Biochemist: The target is a phage protein from Clostridium botulinum, or possibly one domain of it: MSMNADFQVILKKENDKGEIIDKPLTIVCQSKNPARMVDFHCECIGKNGQMLVGTFVEKAVEENLIVSPKNLIEQINESENVIELYAEIMKEVAEFSDNPKRYRLAKETSKLKDKEQSNK

The starting design is an 85-residue minibinder: QSLFDFLFNGDFTIEEAVKRLEENRDKMPDKVFDFIKDYREALKELKKSSDKEERKRLKKLAKYFEAQVMKNAIVAAYIAYKENN

This is the structural model for those sequences.
């Protein structure tokens, strides 16, 4: 049974004036069955056994572990903070894919804390 | 900069990954440490096995558990990086 979650990252974009501005981007993930996730992980390992961060994120888009935005890789590579984006997206997707229920609970708890601070 | 070299070069050993995970145990889910045990067990079973199909299955499992350990070592490194920056 698939489960969805979302998170935000901040793209650093250069405007026409040469200024770096923040552009929030919402990324939506969808859980995959365990057998597919075994194969997915094995396909992200390089020849020397290292985990390939770029491959992980790119395959997540290709395989619909990341379902939105479809042009995520293009948007990342057009940004000024490419390396940080790959790292943060990998972290969020790894945490989600390893335990989707726990991930969603943690995001819901964080959302409630942000709303509580805003009401004070 | 070395965090980004670590994340993208990926040239640390499984032993270094395990050490990093143990150093950050309080920041990582218990399930991550089950992957370490599962990796070691898969290698033990592979050493005992002579059946071709069983060895193929065990190699795939060992590769999967290794990937999980390596992935989570990167996650742990990133969490530590964010805490210090």
């Amino acid at each position: 049974m698939s489960m969805n979650a979302d998170f935000q990252v901040i793209l650093k974009k250069e405007n026409d004036k040469g200024e770096i501005i923040d552009k929030p981007l919402t990324i939506v993930c969808q859980s995959k069955n365990p057998a597919r996730m075994v194969d997915f992980h094995c396909e992200c390992i390089g020849k020397n056994g290292q985990m390939l961060v770029g491959t992980f994120v790119e395959k997540a888009v290709e395989e619909n572990l990341i379902v939105s935005p479809k042009n995520l890789i293009e948007q990342i590579n057009e940004s000024e903070n490419v390396i940080e984006l790959y790292a943060e997206i990998m972290k969020e997707v790894a945490e989600f894919s390893d335990n989707p229920k726990r991930y969603r609970l943690a995001k819901e708890t964080s959302k409630l804390k942000d709303k509580e601070q805003s009401n004070k | 900069q070395s965090l980004f070299d670590f994340l993208f070069n990926g040239d640390f050993t499984i032993e270094e990954a395990v050490k990093r995970l143990e150093e950050n145990r309080d920041k990582m889910p218990d399930k991550v440490f089950d992957f370490i045990k599962d990796y070691r067990e898969a290698l033990k079973e592979l050493k005992k096995s002579s059946d071709k199909e069983e060895r193929k299955r065990l190699k795939k499992l060992a590769k999967y558990f290794e990937a999980q350990v390596m992935k989570n070592a990167i996650v742990a490194a990133y969490i530590a990086y964010k805490e210090n920056n």

What does the site look like?

Structural biologist: The target offers hydrophobic side chains such as Met51, Val53, Ile83 and Met90, acidic ones including Asp39, Glu88 and Asp98, and a loop around Gly49. The binder lays helix 4 across this surface, with helix 1 near target Ile83. All the structures and binding outcomes here are computed, and none has been checked by experiment.

Biochemist: With the starting design as the current lead, what does p.Gln68Glu + p.Ile74Met do?

Structural biologist: It is predicted to bind far more weakly. In binder helix 4, Gln68 hydrogen-bonds to target His41 and Asp98, while Ile74 rests against target Met51, Val53 and Met90. The variant cannot be placed reliably. Glutamate may repel Asp98, but the two mutations are not separated.

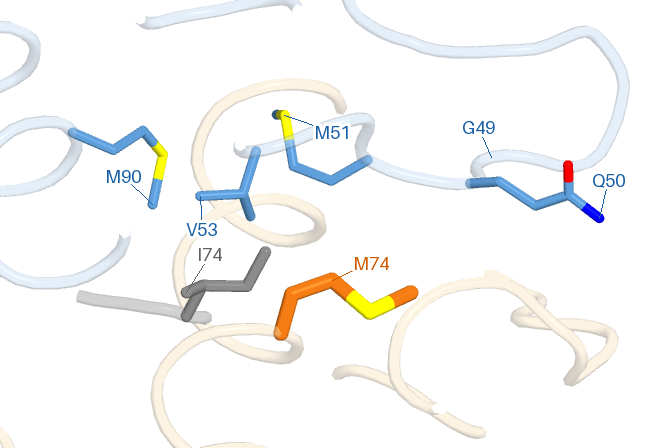
Close-up of p.Ile74Met, with the old side chain gray, the new one orange, and target residues including Met51, Val53 and Met90 blue. In every panel, a dashed line is a polar contact in that particular model; only those that persist from model to model count as bonds in the text.

Biochemist: What about p.Gly10Glu, in the loop after helix 1?

Structural biologist: Predicted affinity decreases sharply. Binder Gly10 only grazes target Gln50. The glutamate finds no stable partner, and binder Lys31 loses its hydrogen bond to the backbone of target Asp98. Perhaps the loop gives up glycine's flexibility here and gets nothing back.

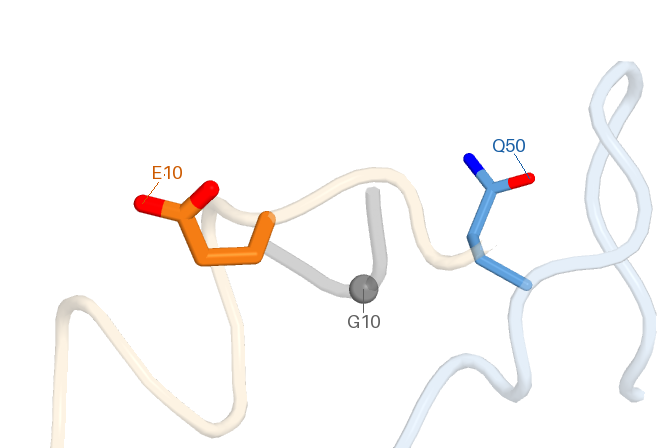
The p.Gly10Glu mutation beside target Gln50.

Biochemist: And p.Lys60Leu + p.Ala67Leu, both in helix 4?

Structural biologist: That pair is expected to hurt badly. Binder Lys60 forms a salt bridge with target Asp39, and Ala67 fits against target His41 and Ile45. Leucine cannot keep that bridge and may crowd the alanine's niche, though the variant has no dependable pose to confirm it.

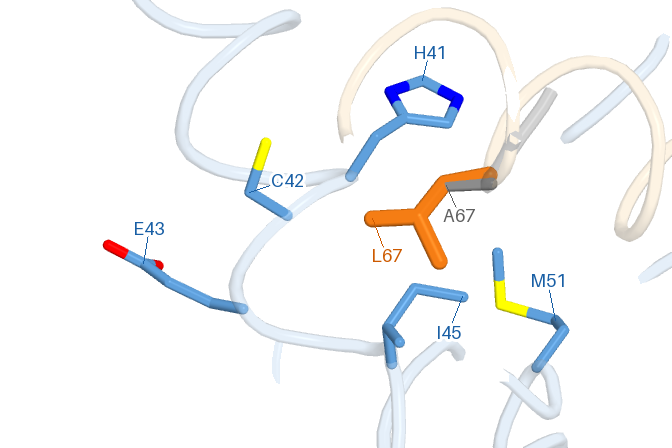
The p.Ala67Leu mutation overlaid on the earlier pose, near target His41, Cys42 and Ile45.

Biochemist: How does p.Val75Ile fare, further along that helix?

Structural biologist: It is predicted to bind more tightly and becomes the current lead. Both side chains lean on target Lys91, but isoleucine's extra carbon may seat the helix better. Binder Tyr78 gains a hydrogen bond and Lys82 a salt bridge, both with target Glu88, while binder Lys60 now meets target Val38.

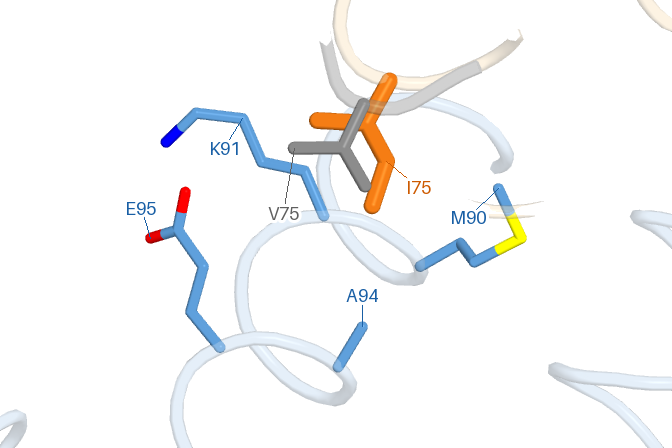
The p.Val75Ile mutation among target Met90, Lys91, Ala94 and Glu95.

Biochemist: What happens with p.Gly10Glu + p.Tyr78Phe?

Structural biologist: It comes out far behind in the prediction. Binder Glu10 again has no lasting contact. In helix 4, Phe78 still lies over target Ala87, Glu88 and Lys91, but has no hydroxyl to bond with Glu88. Since p.Gly10Glu is unfavorable alone in the starting design, the hydroxyl's share is uncertain.

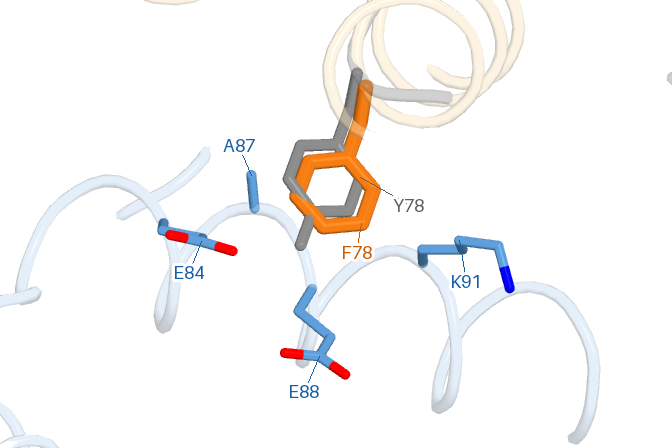
The p.Tyr78Phe mutation against target Glu84, Ala87, Glu88 and Lys91.

Biochemist: And p.Phe8Met + p.Gly10Glu?

Structural biologist: This is predicted to impair binding. In binder helix 1, Phe8 covers target Val53, Ile83 and Tyr86, whereas methionine merely brushes Ile83. Binder Glu10 makes a backbone hydrogen bond to target Gln50, apparently too little compensation.

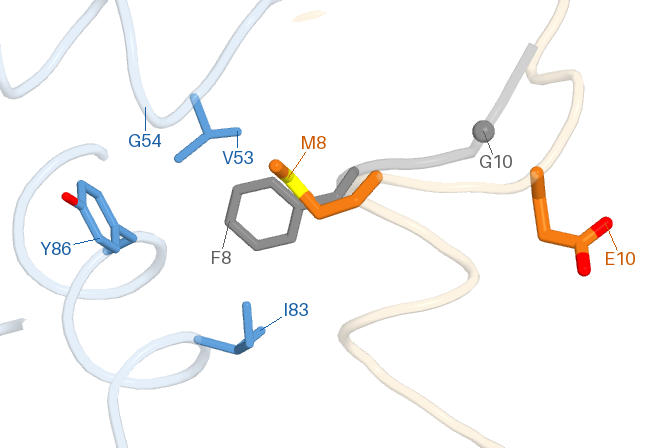
The p.Phe8Met + p.Gly10Glu variant, with target Val53, Ile83 and Tyr86.

Biochemist: What does p.Leu3Phe + p.Lys60Asn give?

Structural biologist: A large decrease in predicted affinity, with no trustworthy pose. In the current lead, Leu3 in helix 1 touches target Ile83, and Lys60 reaches target Val38 and Asp39. Short, neutral asparagine cannot form the salt bridge, although the bulkier phenylalanine could also be responsible.

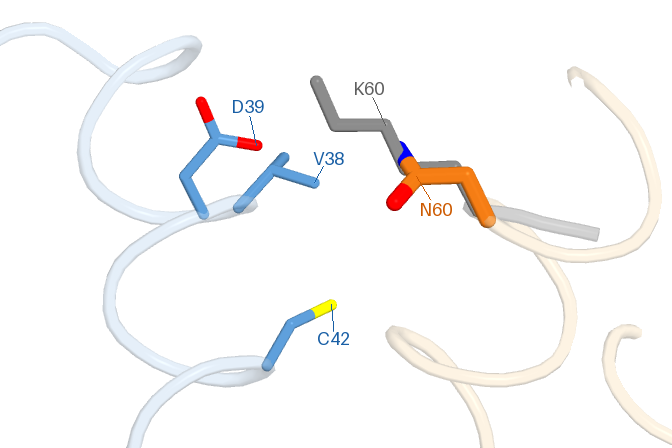
The p.Lys60Asn mutation near target Val38, Asp39 and Cys42.

Biochemist: How about p.Phe8Met + p.Phe12Tyr?

Structural biologist: Predicted affinity increases, and both mutations are kept. Binder Met8 retains only target Val53, but Tyr12 settles against target Gln50, where phenylalanine has no steady contact. Binder Ile14 gains a backbone hydrogen bond with target Asn48, and binder Glu66 meets target Gly49. Closer engagement of the target loop may outweigh the lost packing.

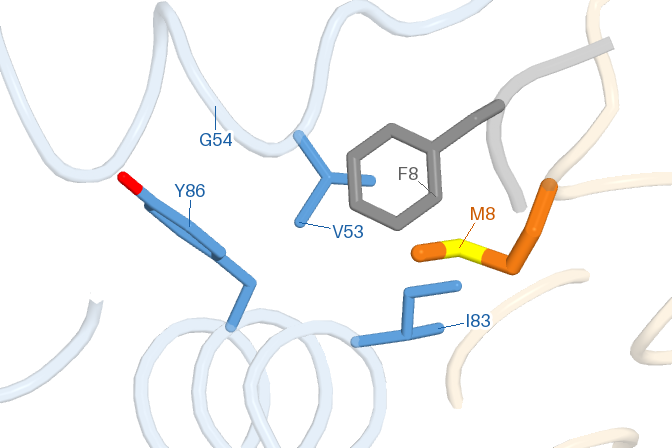
The p.Phe8Met mutation beside target Val53, Ile83 and Tyr86.

Biochemist: And p.Ile14Ala + p.Met70Gln, in helices 2 and 4?

Structural biologist: The pair is predicted to improve binding and joins the current lead. Like methionine, binder Gln70 lies against target Met51, but it also touches Gln50 and hydrogen-bonds to the target backbone at Gly49 and Met51. An amide suits such exposed backbone. Binder Ala14 tucks against target Gly49, possibly allowing a closer approach, so either mutation may contribute.

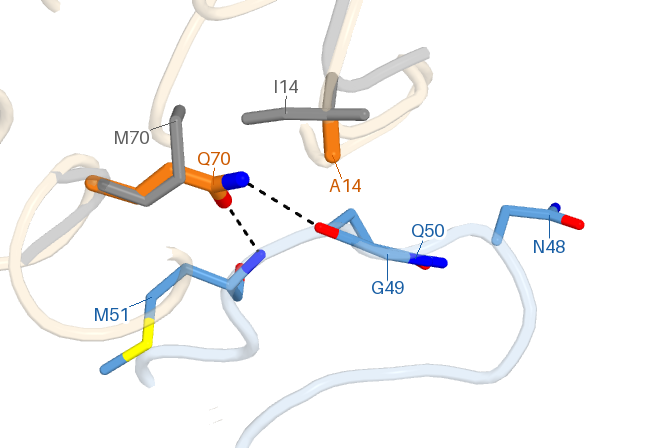
The p.Ile14Ala + p.Met70Gln pair along target Asn48, Gly49, Gln50 and Met51.

Biochemist: What does p.Gly10Glu do on this background?

Structural biologist: It is predicted to bind much more weakly. Binder Gly10 has only a glancing contact with target Gln50, yet replacing it leaves no reliable pose. So faint a contact does not explain the loss.

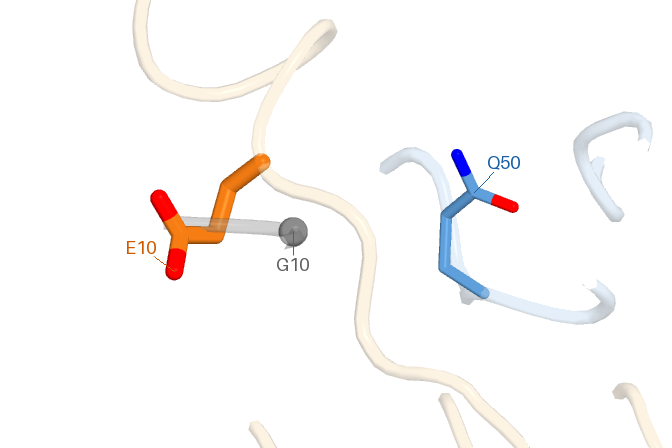
The p.Gly10Glu mutation overlaid on the earlier pose, next to target Gln50.

Biochemist: What about p.Tyr64Ser + p.Glu66Met, in helix 4?

Structural biologist: Predicted affinity falls steeply. The ring of binder Tyr64 rests on target Val38 and His41, a space serine is probably too small to fill. Binder Glu66 contacts target Ile45 and Gly49, while methionine only skims Gly49. Binder Lys71 also loses its hydrogen bond to target His41.

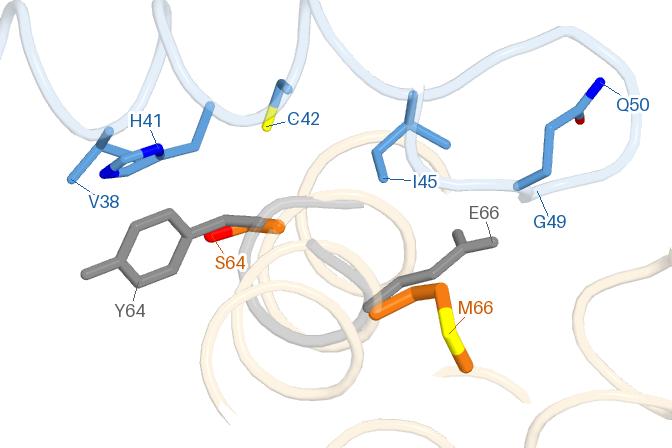
The p.Tyr64Ser + p.Glu66Met pair, with target Val38, His41, Ile45 and Gly49.

Biochemist: And p.Phe4Met + p.Tyr78Phe?

Structural biologist: That is expected to hurt considerably. In binder helix 1, Phe4 spans target Ile83 and Ala87, but methionine keeps only Ile83. Binder Phe78 gives up tyrosine's contact with target Glu84 and its hydrogen bond to Glu88. Either mutation could account for the result.

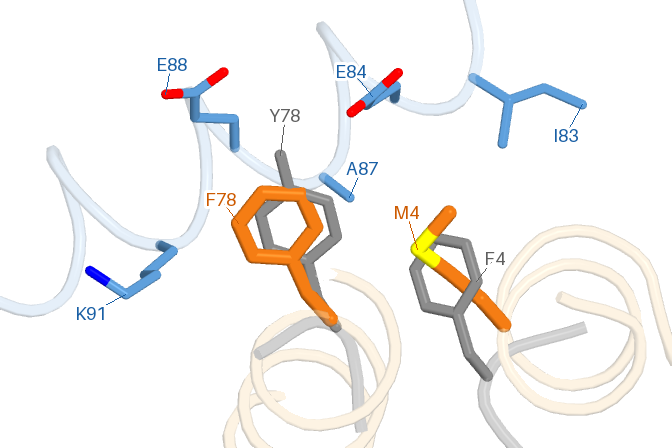
The p.Phe4Met + p.Tyr78Phe pair near target Ile83, Ala87 and Glu88.

Biochemist: How does p.Asn72His compare?

Structural biologist: It finishes far behind in the prediction. Asn72, in binder helix 4, has no regular partner, and histidine adds a hydrogen bond to target Asp98. However, binder Met8 leaves target Ala87, and binder Ala14 leaves target Gly49. The new bond may come at the price of shifting the binder.

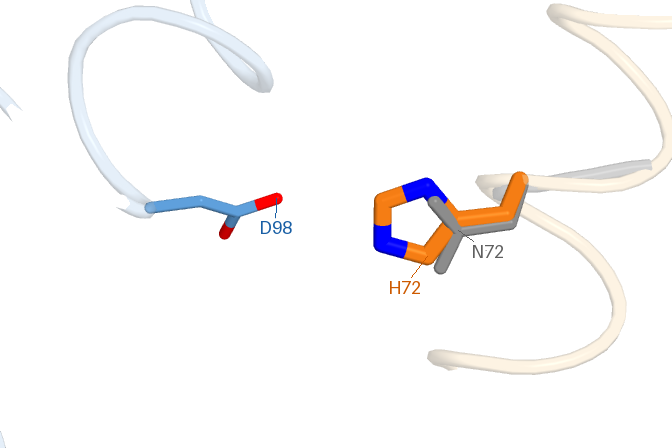
The p.Asn72His mutation beside target Asp98.

Biochemist: What comes of p.Gly10Glu + p.Glu66Met?

Structural biologist: It is predicted to bind more tightly, and both mutations carry forward. Binder Glu10 now makes a backbone hydrogen bond to target Gln50, lies against target Leu52 and bonds to the backbone of target Val53. Binder Met66 touches target Ile45 and Gly49 more lightly than glutamate does. Because p.Gly10Glu alone falls far behind on the same background, its value here depends on Met66. Removing one negative charge near the target loop may make room for another.

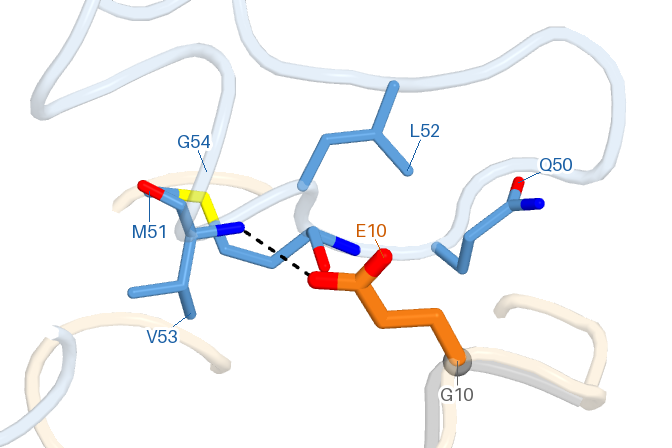
The p.Gly10Glu mutation alongside target Gln50, Leu52 and Val53.

Biochemist: And p.Phe4Leu + p.Gln70Asn?

Structural biologist: Predicted affinity decreases greatly. Binder Leu4 loses phenylalanine's hold on target Ile83 and Ala87. Binder Asn70, a carbon shorter than glutamine, bonds to the target backbone at Gly49 but no longer at Met51, and binder Glu10 loses its loop contacts. Both replacements seem to lack reach.

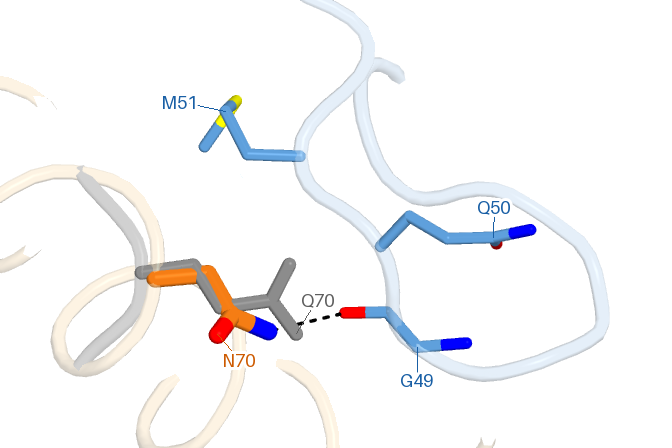
The p.Gln70Asn mutation facing target Gly49, Gln50 and Met51.

Biochemist: What about p.Lys63Trp + p.Lys71Tyr, in helix 4?

Structural biologist: It is predicted to impair binding severely. Binder Lys71 runs along target Met90 and Ala94, hydrogen-bonds to His41 and pairs with Asp98. Uncharged tyrosine contacts only target Met51. At binder position 63, tryptophan trades target Cys42 for Gly49. Losing the Lys71 network is a plausible cause, though it is not isolated.

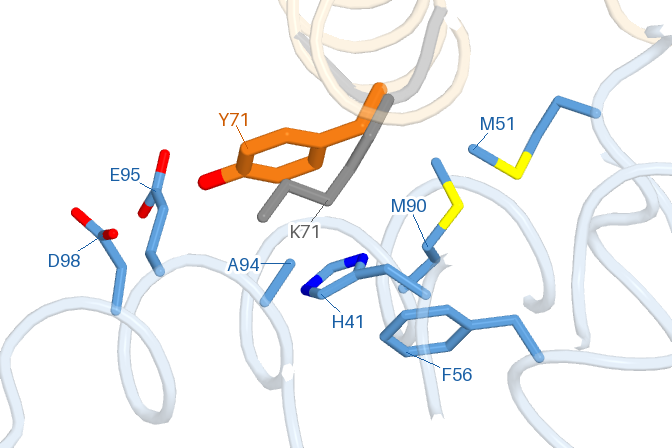
The p.Lys71Tyr mutation among target His41, Met51, Met90 and Asp98.

Biochemist: How does p.Met8Val + p.Lys82Tyr do?

Structural biologist: It comes out behind in the prediction. Binder Met8 reaches target Val53, Ile83 and Ala87, while the shorter valine reaches only Ile83. Near the end of helix 4, Tyr82 makes no stable contact in place of lysine's salt bridge with target Glu88. Both losses may count.

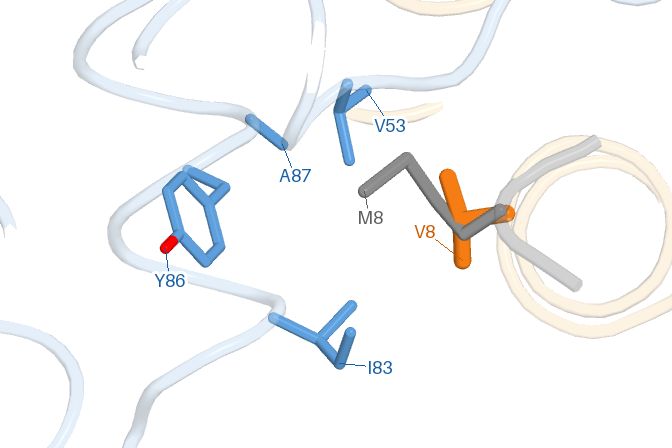
The p.Met8Val mutation near target Val53, Ile83, Tyr86 and Ala87.

Biochemist: And p.Ala14Tyr + p.Gln70Lys?

Structural biologist: This variant is predicted to bind far more weakly. Binder Ala14 shares a backbone hydrogen bond with target Asn48 and sits against Gly49; tyrosine, perhaps too bulky, hardly meets Asn48. Binder Lys70 keeps the bond to the target backbone at Gly49 but loses the one at Met51.

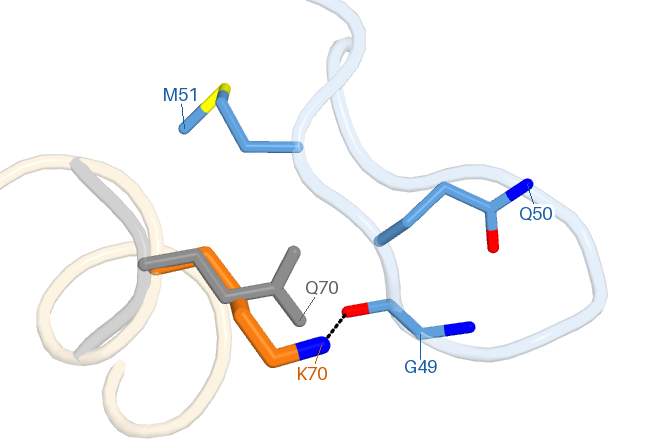
The p.Gln70Lys mutation beside target Gly49, Gln50 and Met51.

Biochemist: What about p.Ala14Ile + p.Gln70Met, which restores two starting residues?

Structural biologist: It is expected to hurt. Binder Ile14 touches target Asn48 and Gly49, and binder Met70 touches target Met51, but the hydrogen bonds from both positions disappear. Packing alone seems a poorer match for this loop.

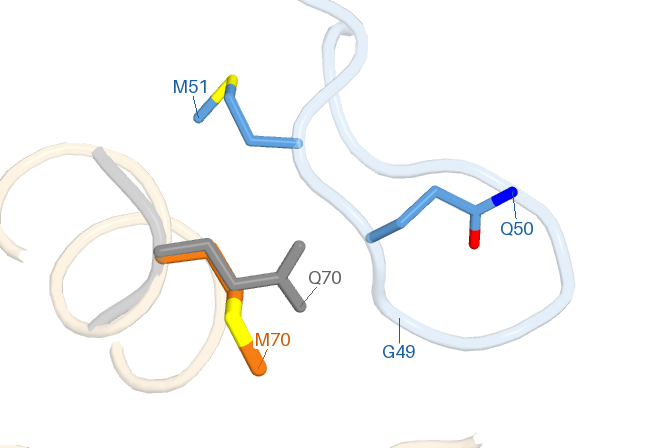
The p.Gln70Met mutation next to target Gly49, Gln50 and Met51.

Biochemist: Which design is best overall?

Structural biologist: The one carrying p.Phe8Met + p.Gly10Glu + p.Phe12Tyr + p.Ile14Ala + p.Glu66Met + p.Met70Gln + p.Val75Ile. It is predicted to bind far more tightly than the starting design, with a confidently modelled interface. Its sequence is: QSLFDFLMNEDYTAEEAVKRLEENRDKMPDKVFDFIKDYREALKELKKSSDKEERKRLKKLAKYFMAQVQKNAIIAAYIAYKENN

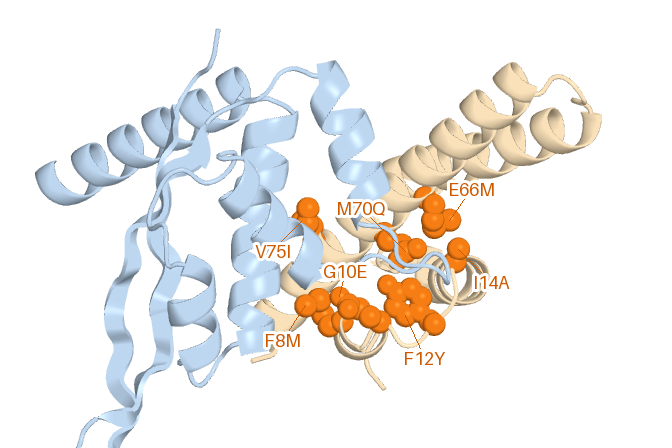
The whole final complex, with the target pale blue, the binder pale orange and side chains that differ from the start as orange spheres.

Biochemist: So what does this target want from a binder?

Structural biologist: The predictions favor a helix 4 with lysines at 60, 71 and 82, facing target Asp39, Asp98 and Glu88 respectively. Between them, the binder packs through aromatic Tyr64, small Ala67, Ile74 and Ile75, while Tyr78 adds a hydrogen bond to target Glu88. From helix 1, Phe4 and Met8 cover the hydrophobic patch around target Ile83 and Ala87.

At the target loop, they favor hydrogen bonds to the backbone, made by binder Gln70 and Ala14, with Tyr12 alongside. Binder Glu10 is favored only together with Met66.

They argue against removing those lysines, shrinking the side chains at binder positions 4, 64 and 70, adding bulk at 14 or 67, dropping the Tyr78 hydroxyl, or placing glutamate at 68 or histidine at 72. Most of these preferences come from paired mutations, so they are firmer for the combinations than for any single residue.